Changing a minibinder against an actinomycete hydrolase

The target is a hydrolase from Actinomycetes, or possibly one domain of it: MKGAPPKMLLAAIPDAWWSTPYVGARFPGSRSVKAHPGLAEGANCQFFAYEVLRLHGIDMPAWRSSELWHDTGRTTRVSAPEPLDLVLFNAGEDAWGAHVGVVVDEGRVLHLSAEMGRPAVWSMAEFAARDRYRTLIGFKRASRG

The starting binder has 64 residues: DIDENQEEFELYVLVLDMFDDFVKAYKKGDIKGFLKAYKNYRKEAKKNPKVRKAFLKKMVEKLR

Predicted complex (target, then binder):
Amino acid sequence: MKGAPPKMLLAAIPDAWWSTPYVGARFPGSRSVKAHPGLAEGANCQFFAYEVLRLHGIDMPAWRSSELWHDTGRTTRVSAPEPLDLVLFNAGEDAWGAHVGVVVDEGRVLHLSAEMGRPAVWSMAEFAARDRYRTLIGFKRASRG
Amino acid sequence: DIDENQEEFELYVLVLDMFDDFVKAYKKGDIKGFLKAYKNYRKEAKKNPKVRKAFLKKMVEKLR
Repeated sequence: MKGAPPKMLLAAIPDAWWSTPYVGARFPGSRSVKAHPGLAEGANCQFFAYEVLRLHGIDMPAWRSSELWHDTGRTTRVSAPEPLDLVLFNAGEDAWGAHVGVVVDEGRVLHLSAEMGRPAVWSMAEFAARDRYRTLIGFKRASRG
Repeated sequence: DIDENQEEFELYVLVLDMFDDFVKAYKKGDIKGFLKAYKNYRKEAKKNPKVRKAFLKKMVEKLR
């Protein structure tokens, strides 16, 4: 699903997903997610991002931010982001605890944060304006079979 | 503010769930359940080194 047009990526998002509440305990691999898959009971930033990728046929392991960033087997660090790439932000350079979103296009990211409580599309400038997201750690592209 | 250290919060939730599995097995005398909980702990600790530290801290707190 590399290179999906930005308009089609956002249009493919089910209407109900825009109302997904932020639930920190519903991270990838958590007991809550295993018991109740899907977004109906909410998600943290990573689980939401991975569900967006899954909608486009990309199944991510239950990695947290640091595992995602350090993986070299199924993902590649890229310097030129494309739609459906994952982006990591943090207050500092450590991938531990990094916020994860989905690249829509060169300047926009689809993400879910506790601050907003619901999914939104932010510009890179909006991330840079917040201390929590001041450091753009980088982009990860998932392997497509 | 409430976004700070989300992965640390996730670790806390994971550790509480795993610890509950051990406690339930112990209270029932359920040896098979205890071994299953241990196997799950080993799997999670292998994925993330911080799991071992956080879990041991929780065990010490509960044994006092």

The site is largely made of loops. The binder meets it mainly through its first helix, which runs past target W96, G97, R64 and S66, across A25 and F27, and on to R31. Each step changes the baseline, the best binder so far. All structures and outcomes here are computed predictions about the interface, not measurements.

1. In which direction does D17Y shift affinity? Prediction: Downward; affinity likely drops. Binder D17, on the first helix, rests against target R31 and hydrogen-bonds to it through its own backbone. The variant cannot be placed reliably, but a small acid plausibly suits that arginine better than a bulky ring.

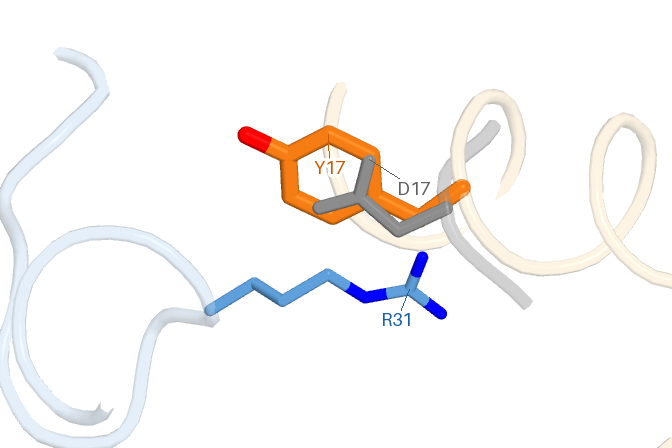
D17Y is shown with the old side chain gray, the new one orange and target R31 blue. Here and below, any dashes link polar atoms that lie close in one sampled model; only those that persist from model to model count as bonds in the text.

2. If the binder carries D3H and E7Y, does binding get stronger? Prediction: No, it weakens. Binder D3, in the opening loop, has no steady partner, whereas E7, on the first helix, lies against target R64, W96 and G97 and hydrogen-bonds to S66 and the G97 backbone. No dependable pose emerges. Losing E7 is the likelier cause, though the changes are not separated.

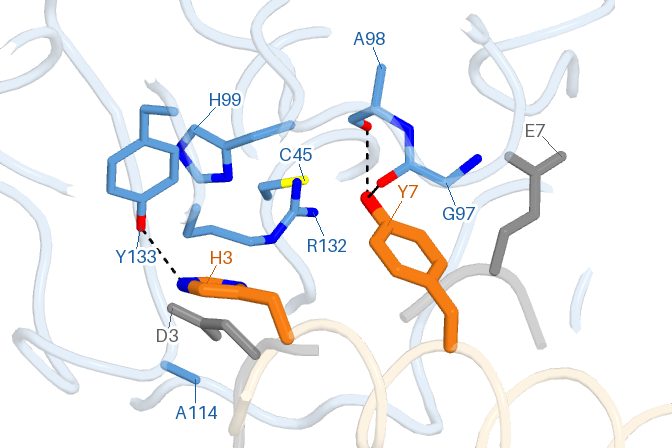
E7Y and D3H appear with target G97, A98, H99 and R132.

3. Is E7I expected to increase affinity? Prediction: No, a decrease is expected. The new contacts are uncertain, but isoleucine's branched hydrocarbon cannot reproduce glutamate's hydrogen bonds to target S66 and G97.

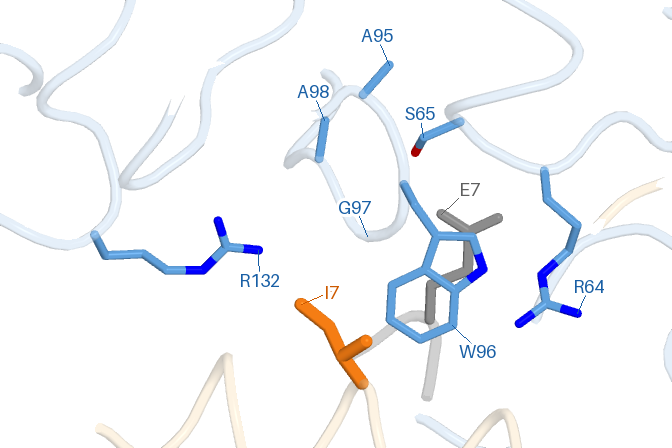
E7I is shown among target R64, W96 and G97.

4. How do E4L and Q6D alter recognition of the target? Prediction: Recognition worsens. Binder E4, in the loop, makes no lasting contact, while Q6, on the first helix, hydrogen-bonds to target Y22. Aspartate shortens that side chain and adds charge, but with two changes and no clear pose, the cause stays open.

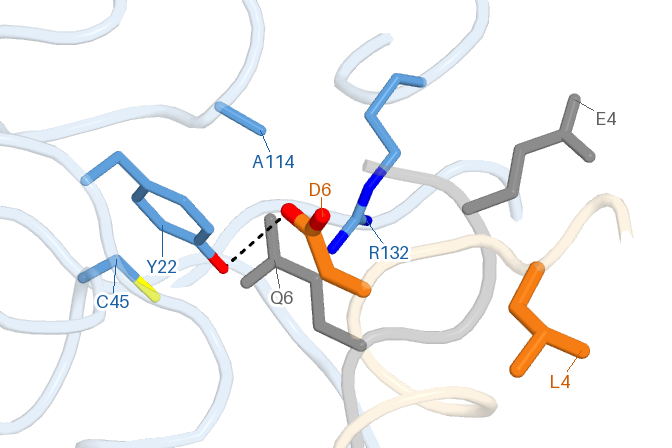
Q6D and E4L appear with target Y22, C45 and R132.

5. Is the effect of E7L on affinity positive, negative or null? Prediction: Negative. The variant's placement is uncertain. Leucine branches differently from isoleucine yet also loses, suggesting that hydrophobic bulk near target W96 cannot replace the bonds to S66 and G97.

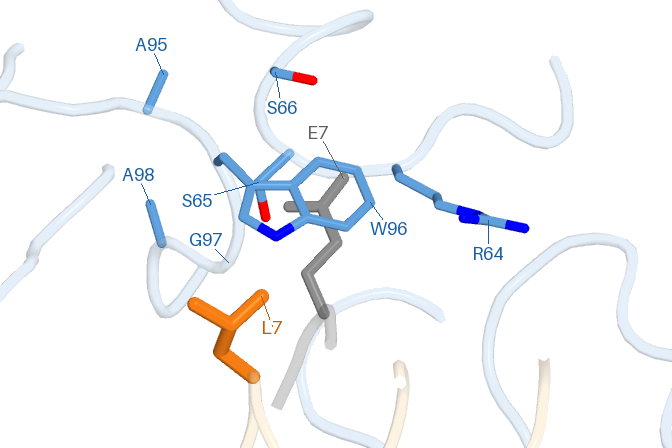
E7L is drawn with target R64, S66, W96 and G97.

6. Which way do D17Y and E44D move affinity? Prediction: Downward. Binder D17 contacts target R31, while E44, on the second helix, only grazes target R64. No trustworthy pose shows what replaces these contacts. D17Y already loses alone, so we learn only that E44D does not rescue it.

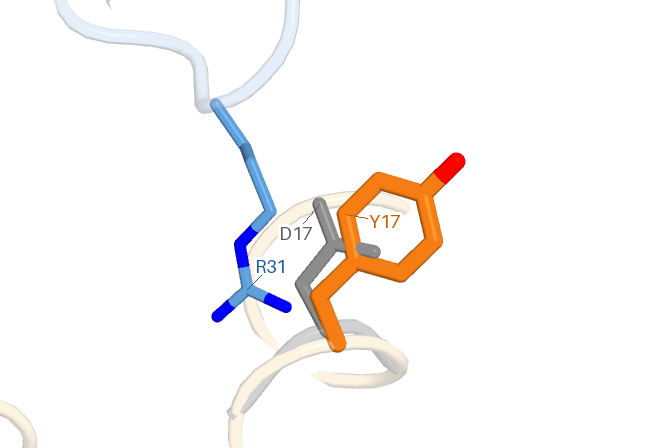
D17Y is shown beside target R31, with the variant laid onto the baseline's pose.

7. Would N5F with E10L strengthen binding? Prediction: No, it would weaken. Binder N5, in the loop, brushes target W96; E10, on the first helix, sits against target F27 and hydrogen-bonds to N44. The new arrangement is unresolved. Removing a polar tip at position 10 may matter, but either change could be responsible.

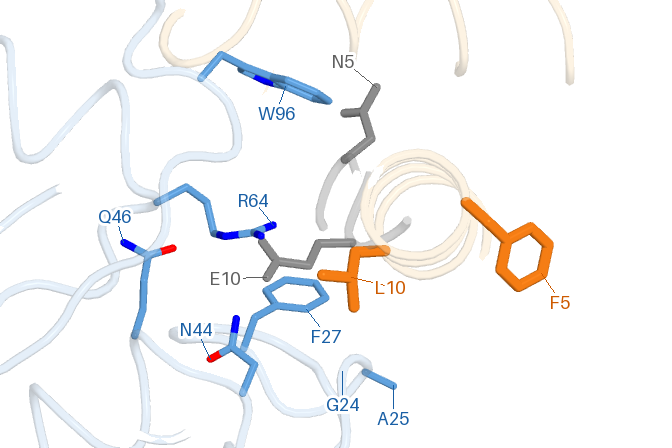
E10L and N5F appear with target F27, N44 and W96.

8. Should we expect F9W to raise affinity? Prediction: No, expect a fall. Binder F9, on the first helix, covers target G24 and A25. A larger ring may fit poorly so near the target's backbone, though no reliable pose confirms this.

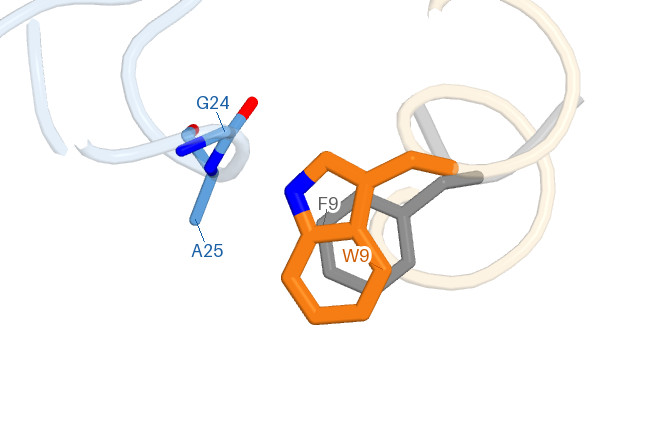
F9W is shown beside target G24 and A25.

9. What does E7T do to recognition? Prediction: Recognition worsens. Threonine can hydrogen-bond, but is probably too short to reach target S66 and G97 as glutamate does. Its own contacts cannot be assigned.

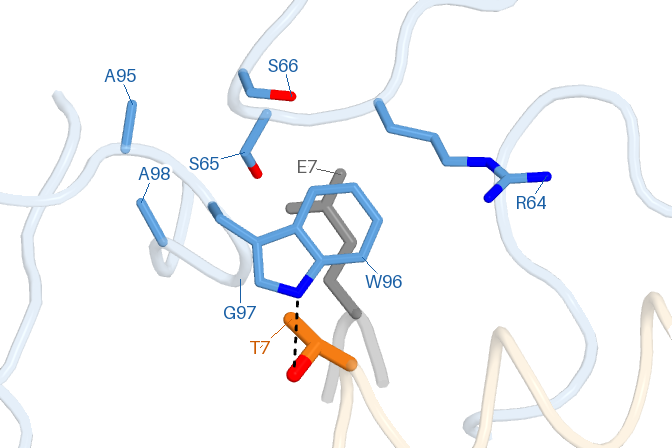
E7T is drawn among target R64, S66, W96 and G97.

10. Is the joint effect of E7D and E10D positive, negative or null? Prediction: Negative. Both binder residues keep their charge but lose one carbon of reach, toward target S66 and N44 respectively. The pose is uncertain, yet the result suggests that charge alone is not enough.

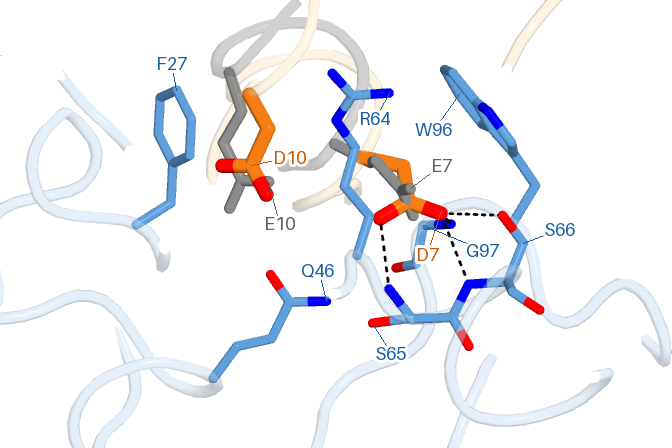
E7D and E10D appear with target F27, R64, S66 and W96.

11. In which direction does Q6Y shift affinity? Prediction: Affinity likely drops. The flexible amide that bonds to target Y22 gives way to a rigid ring. Crowding is possible, but there is no settled pose to explain the loss.

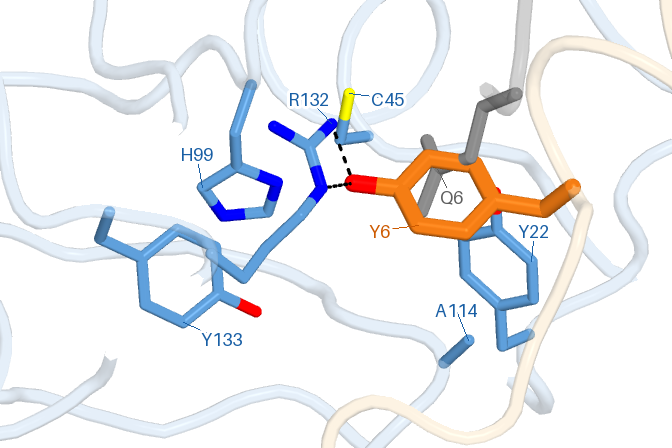
Q6Y is shown with target Y22, H99 and R132.

12. If the binder carries N48F and K50V, does it bind more tightly? Prediction: No, binding stays about the same. Binder N48, in a loop, skims target R64 and W96, whereas F48 presses against both and against E67. Binder L11 also gains contact with target R64, and binder K47 a salt bridge to target E67. On the third helix, however, V50 gives up most of K50's contact with target W96. Gains and losses may cancel, and the starting design remains the baseline.

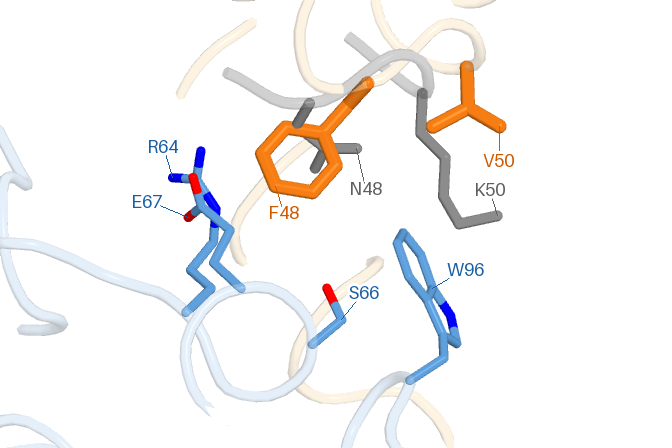
N48F and K50V appear with target R64, E67 and W96.

13. Is E8D expected to increase affinity? Prediction: Yes, a large increase is expected. Binder E8, on the first helix, hardly meets target W96, while D8 both lies against it and hydrogen-bonds to it. Binder E10 also gains contact with target R64. The shorter side chain seems to hold its carboxylate at a better distance from the tryptophan. E8D joins the baseline.

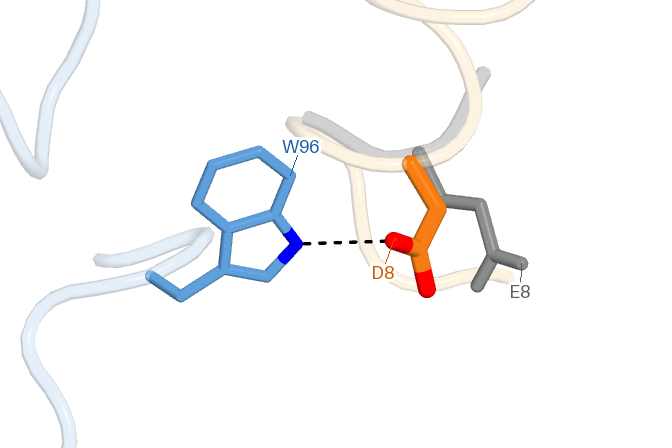
E8D is shown beside target W96.

14. How does E7K alter recognition? Prediction: Recognition worsens sharply. Binder E7 nestles among target R64, S66 and W96, bonding to S66 and the backbones of S66 and G97; the lysine variant has no reliable placement. Lysine's charged tip cannot accept hydrogen bonds and may be repelled by target R64.

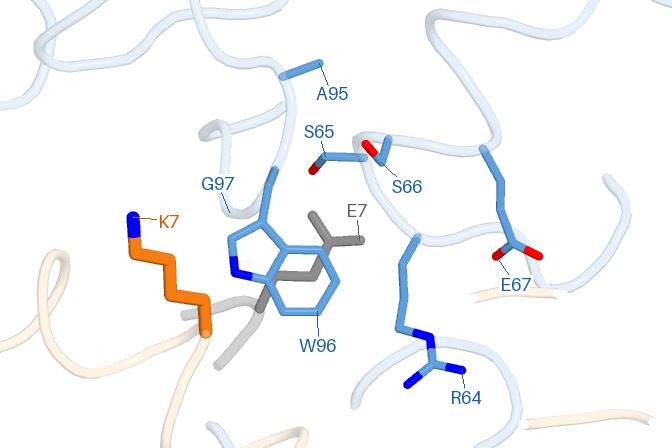
E7K is drawn with target R64, S66, W96 and G97.

15. Is the effect of E7Q with K47M positive, negative or null? Prediction: Positive. Binder Q7 keeps glutamate's reach and its hydrogen bonds to target S66 and G97. On the second helix, K47 holds a positive charge near target R64, whereas neutral M47 settles against target W63 and E67. Binder D17 gains a salt bridge to target R31, and binder N48 a hydrogen bond to target E67. Relieved repulsion may help, but neither change is tested alone. Both join the baseline.

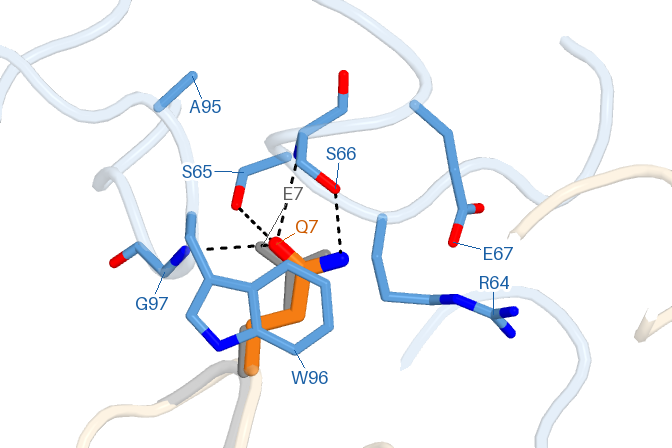
E7Q is shown among target R64, S66, E67 and G97.

16. Which way does E10Q move affinity? Prediction: Upward; affinity likely rises. Glutamine stays against target F27 and R64 but switches the hydrogen bond from target N44 to Q46, and binder L14 now meets target F27. The binder loses hydrogen bonds from N5 to target W96 and from Q6 to target Y22, plus F9's contact with target G24. An amide, able to donate as well as accept, may suit this spot better. E10Q joins the baseline.

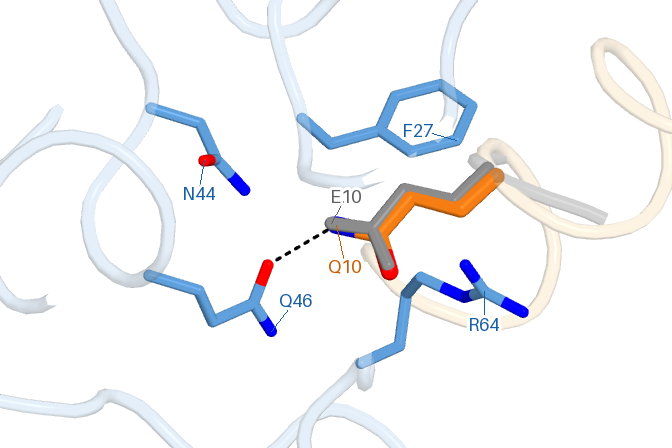
E10Q appears with target F27, N44, Q46 and R64.

17. Would Q10D make binding stronger? Prediction: No, it would weaken greatly. Binder Q10 spans target F27, R64 and Q46, while the aspartate variant cannot be positioned with confidence. Since both glutamate and glutamine are accommodated here, lost length is a likely cause, perhaps compounded by the returning charge.

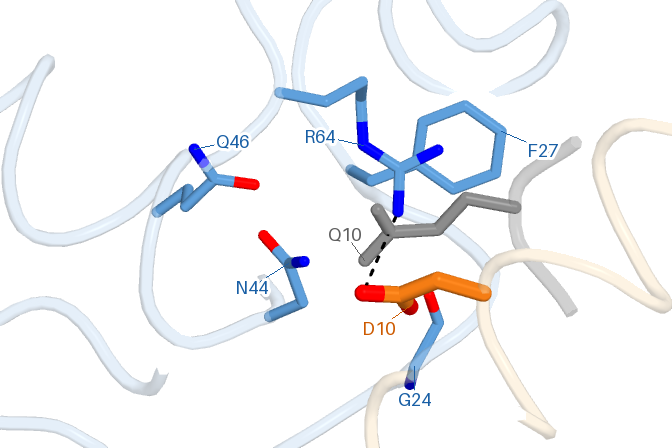
Q10D is drawn with target F27, Q46 and R64.

18. Are Q6H and E44M expected to increase affinity? Prediction: No, a large decrease is expected. In this baseline, binder Q6 hydrogen-bonds to the backbone of target G97 and A98, and binder E44 forms a salt bridge with target R64. Neither replacement holds a steady contact. Binder Q7 also loses its bond to target E67, and F9 its contact with target A25. New hydrogen bonds from binder E4 to target H99, and from N5 to target N44 and A98, apparently fail to compensate. Either change could drive the loss, and neither is kept.

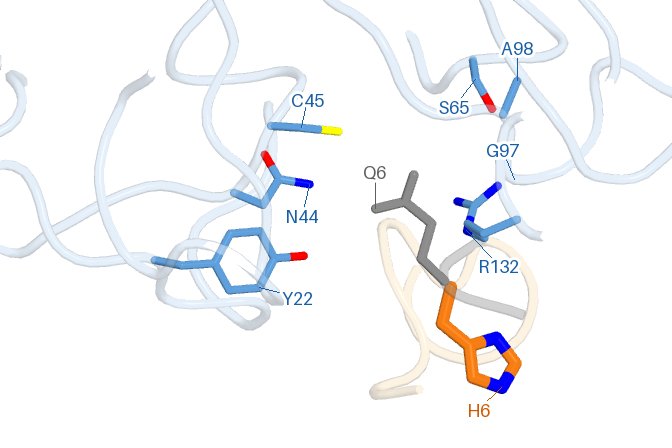
Q6H is shown with target Y22, N44, G97 and A98.

The best design carries E7Q, E8D, E10Q and K47M, and is predicted to bind far better than the start, with a confidently modelled interface: DIDENQQDFQLYVLVLDMFDDFVKAYKKGDIKGFLKAYKNYRKEAKMNPKVRKAFLKKMVEKLR

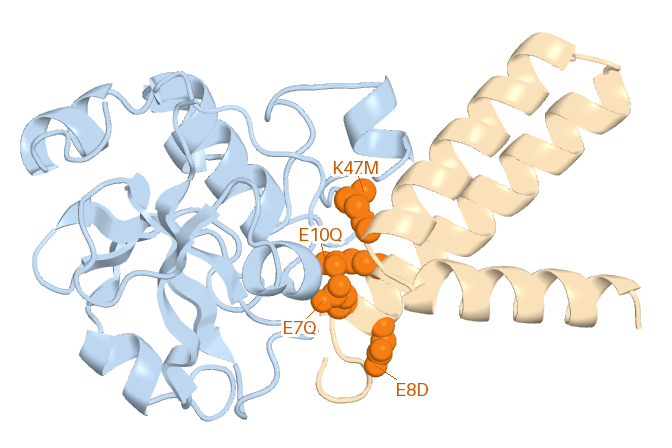
The final complex shows the target in pale blue and the binder in pale orange, with the changed side chains as orange spheres.

What, then, does this target want? The predictions favor polar side chains of the right length along the binder's first helix: glutamine at 7 for target S66 and G97, glutamine at 10 for target Q46, and the shorter aspartate at 8 for target W96. They also favor keeping binder Q6 by the target's G97 and A98 backbone, F9 against target A25, and D17 beside target R31.

Other modelled contacts are not tested individually. Binder L11 and K50 flank target W96, binder V13 and L14 cover target F27, and the binder's acidic D20 and D21 pair with target R31. Around target R64, the favored design has an acid at binder position 44 and neutral methionine at 47.

The predictions disfavor short, hydrophobic or positively charged side chains at 7, aspartate at 10, tyrosine at 6 or 17, and tryptophan at 9. Length has to be judged position by position, since aspartate is favored at 8 and strongly disfavored just two residues along.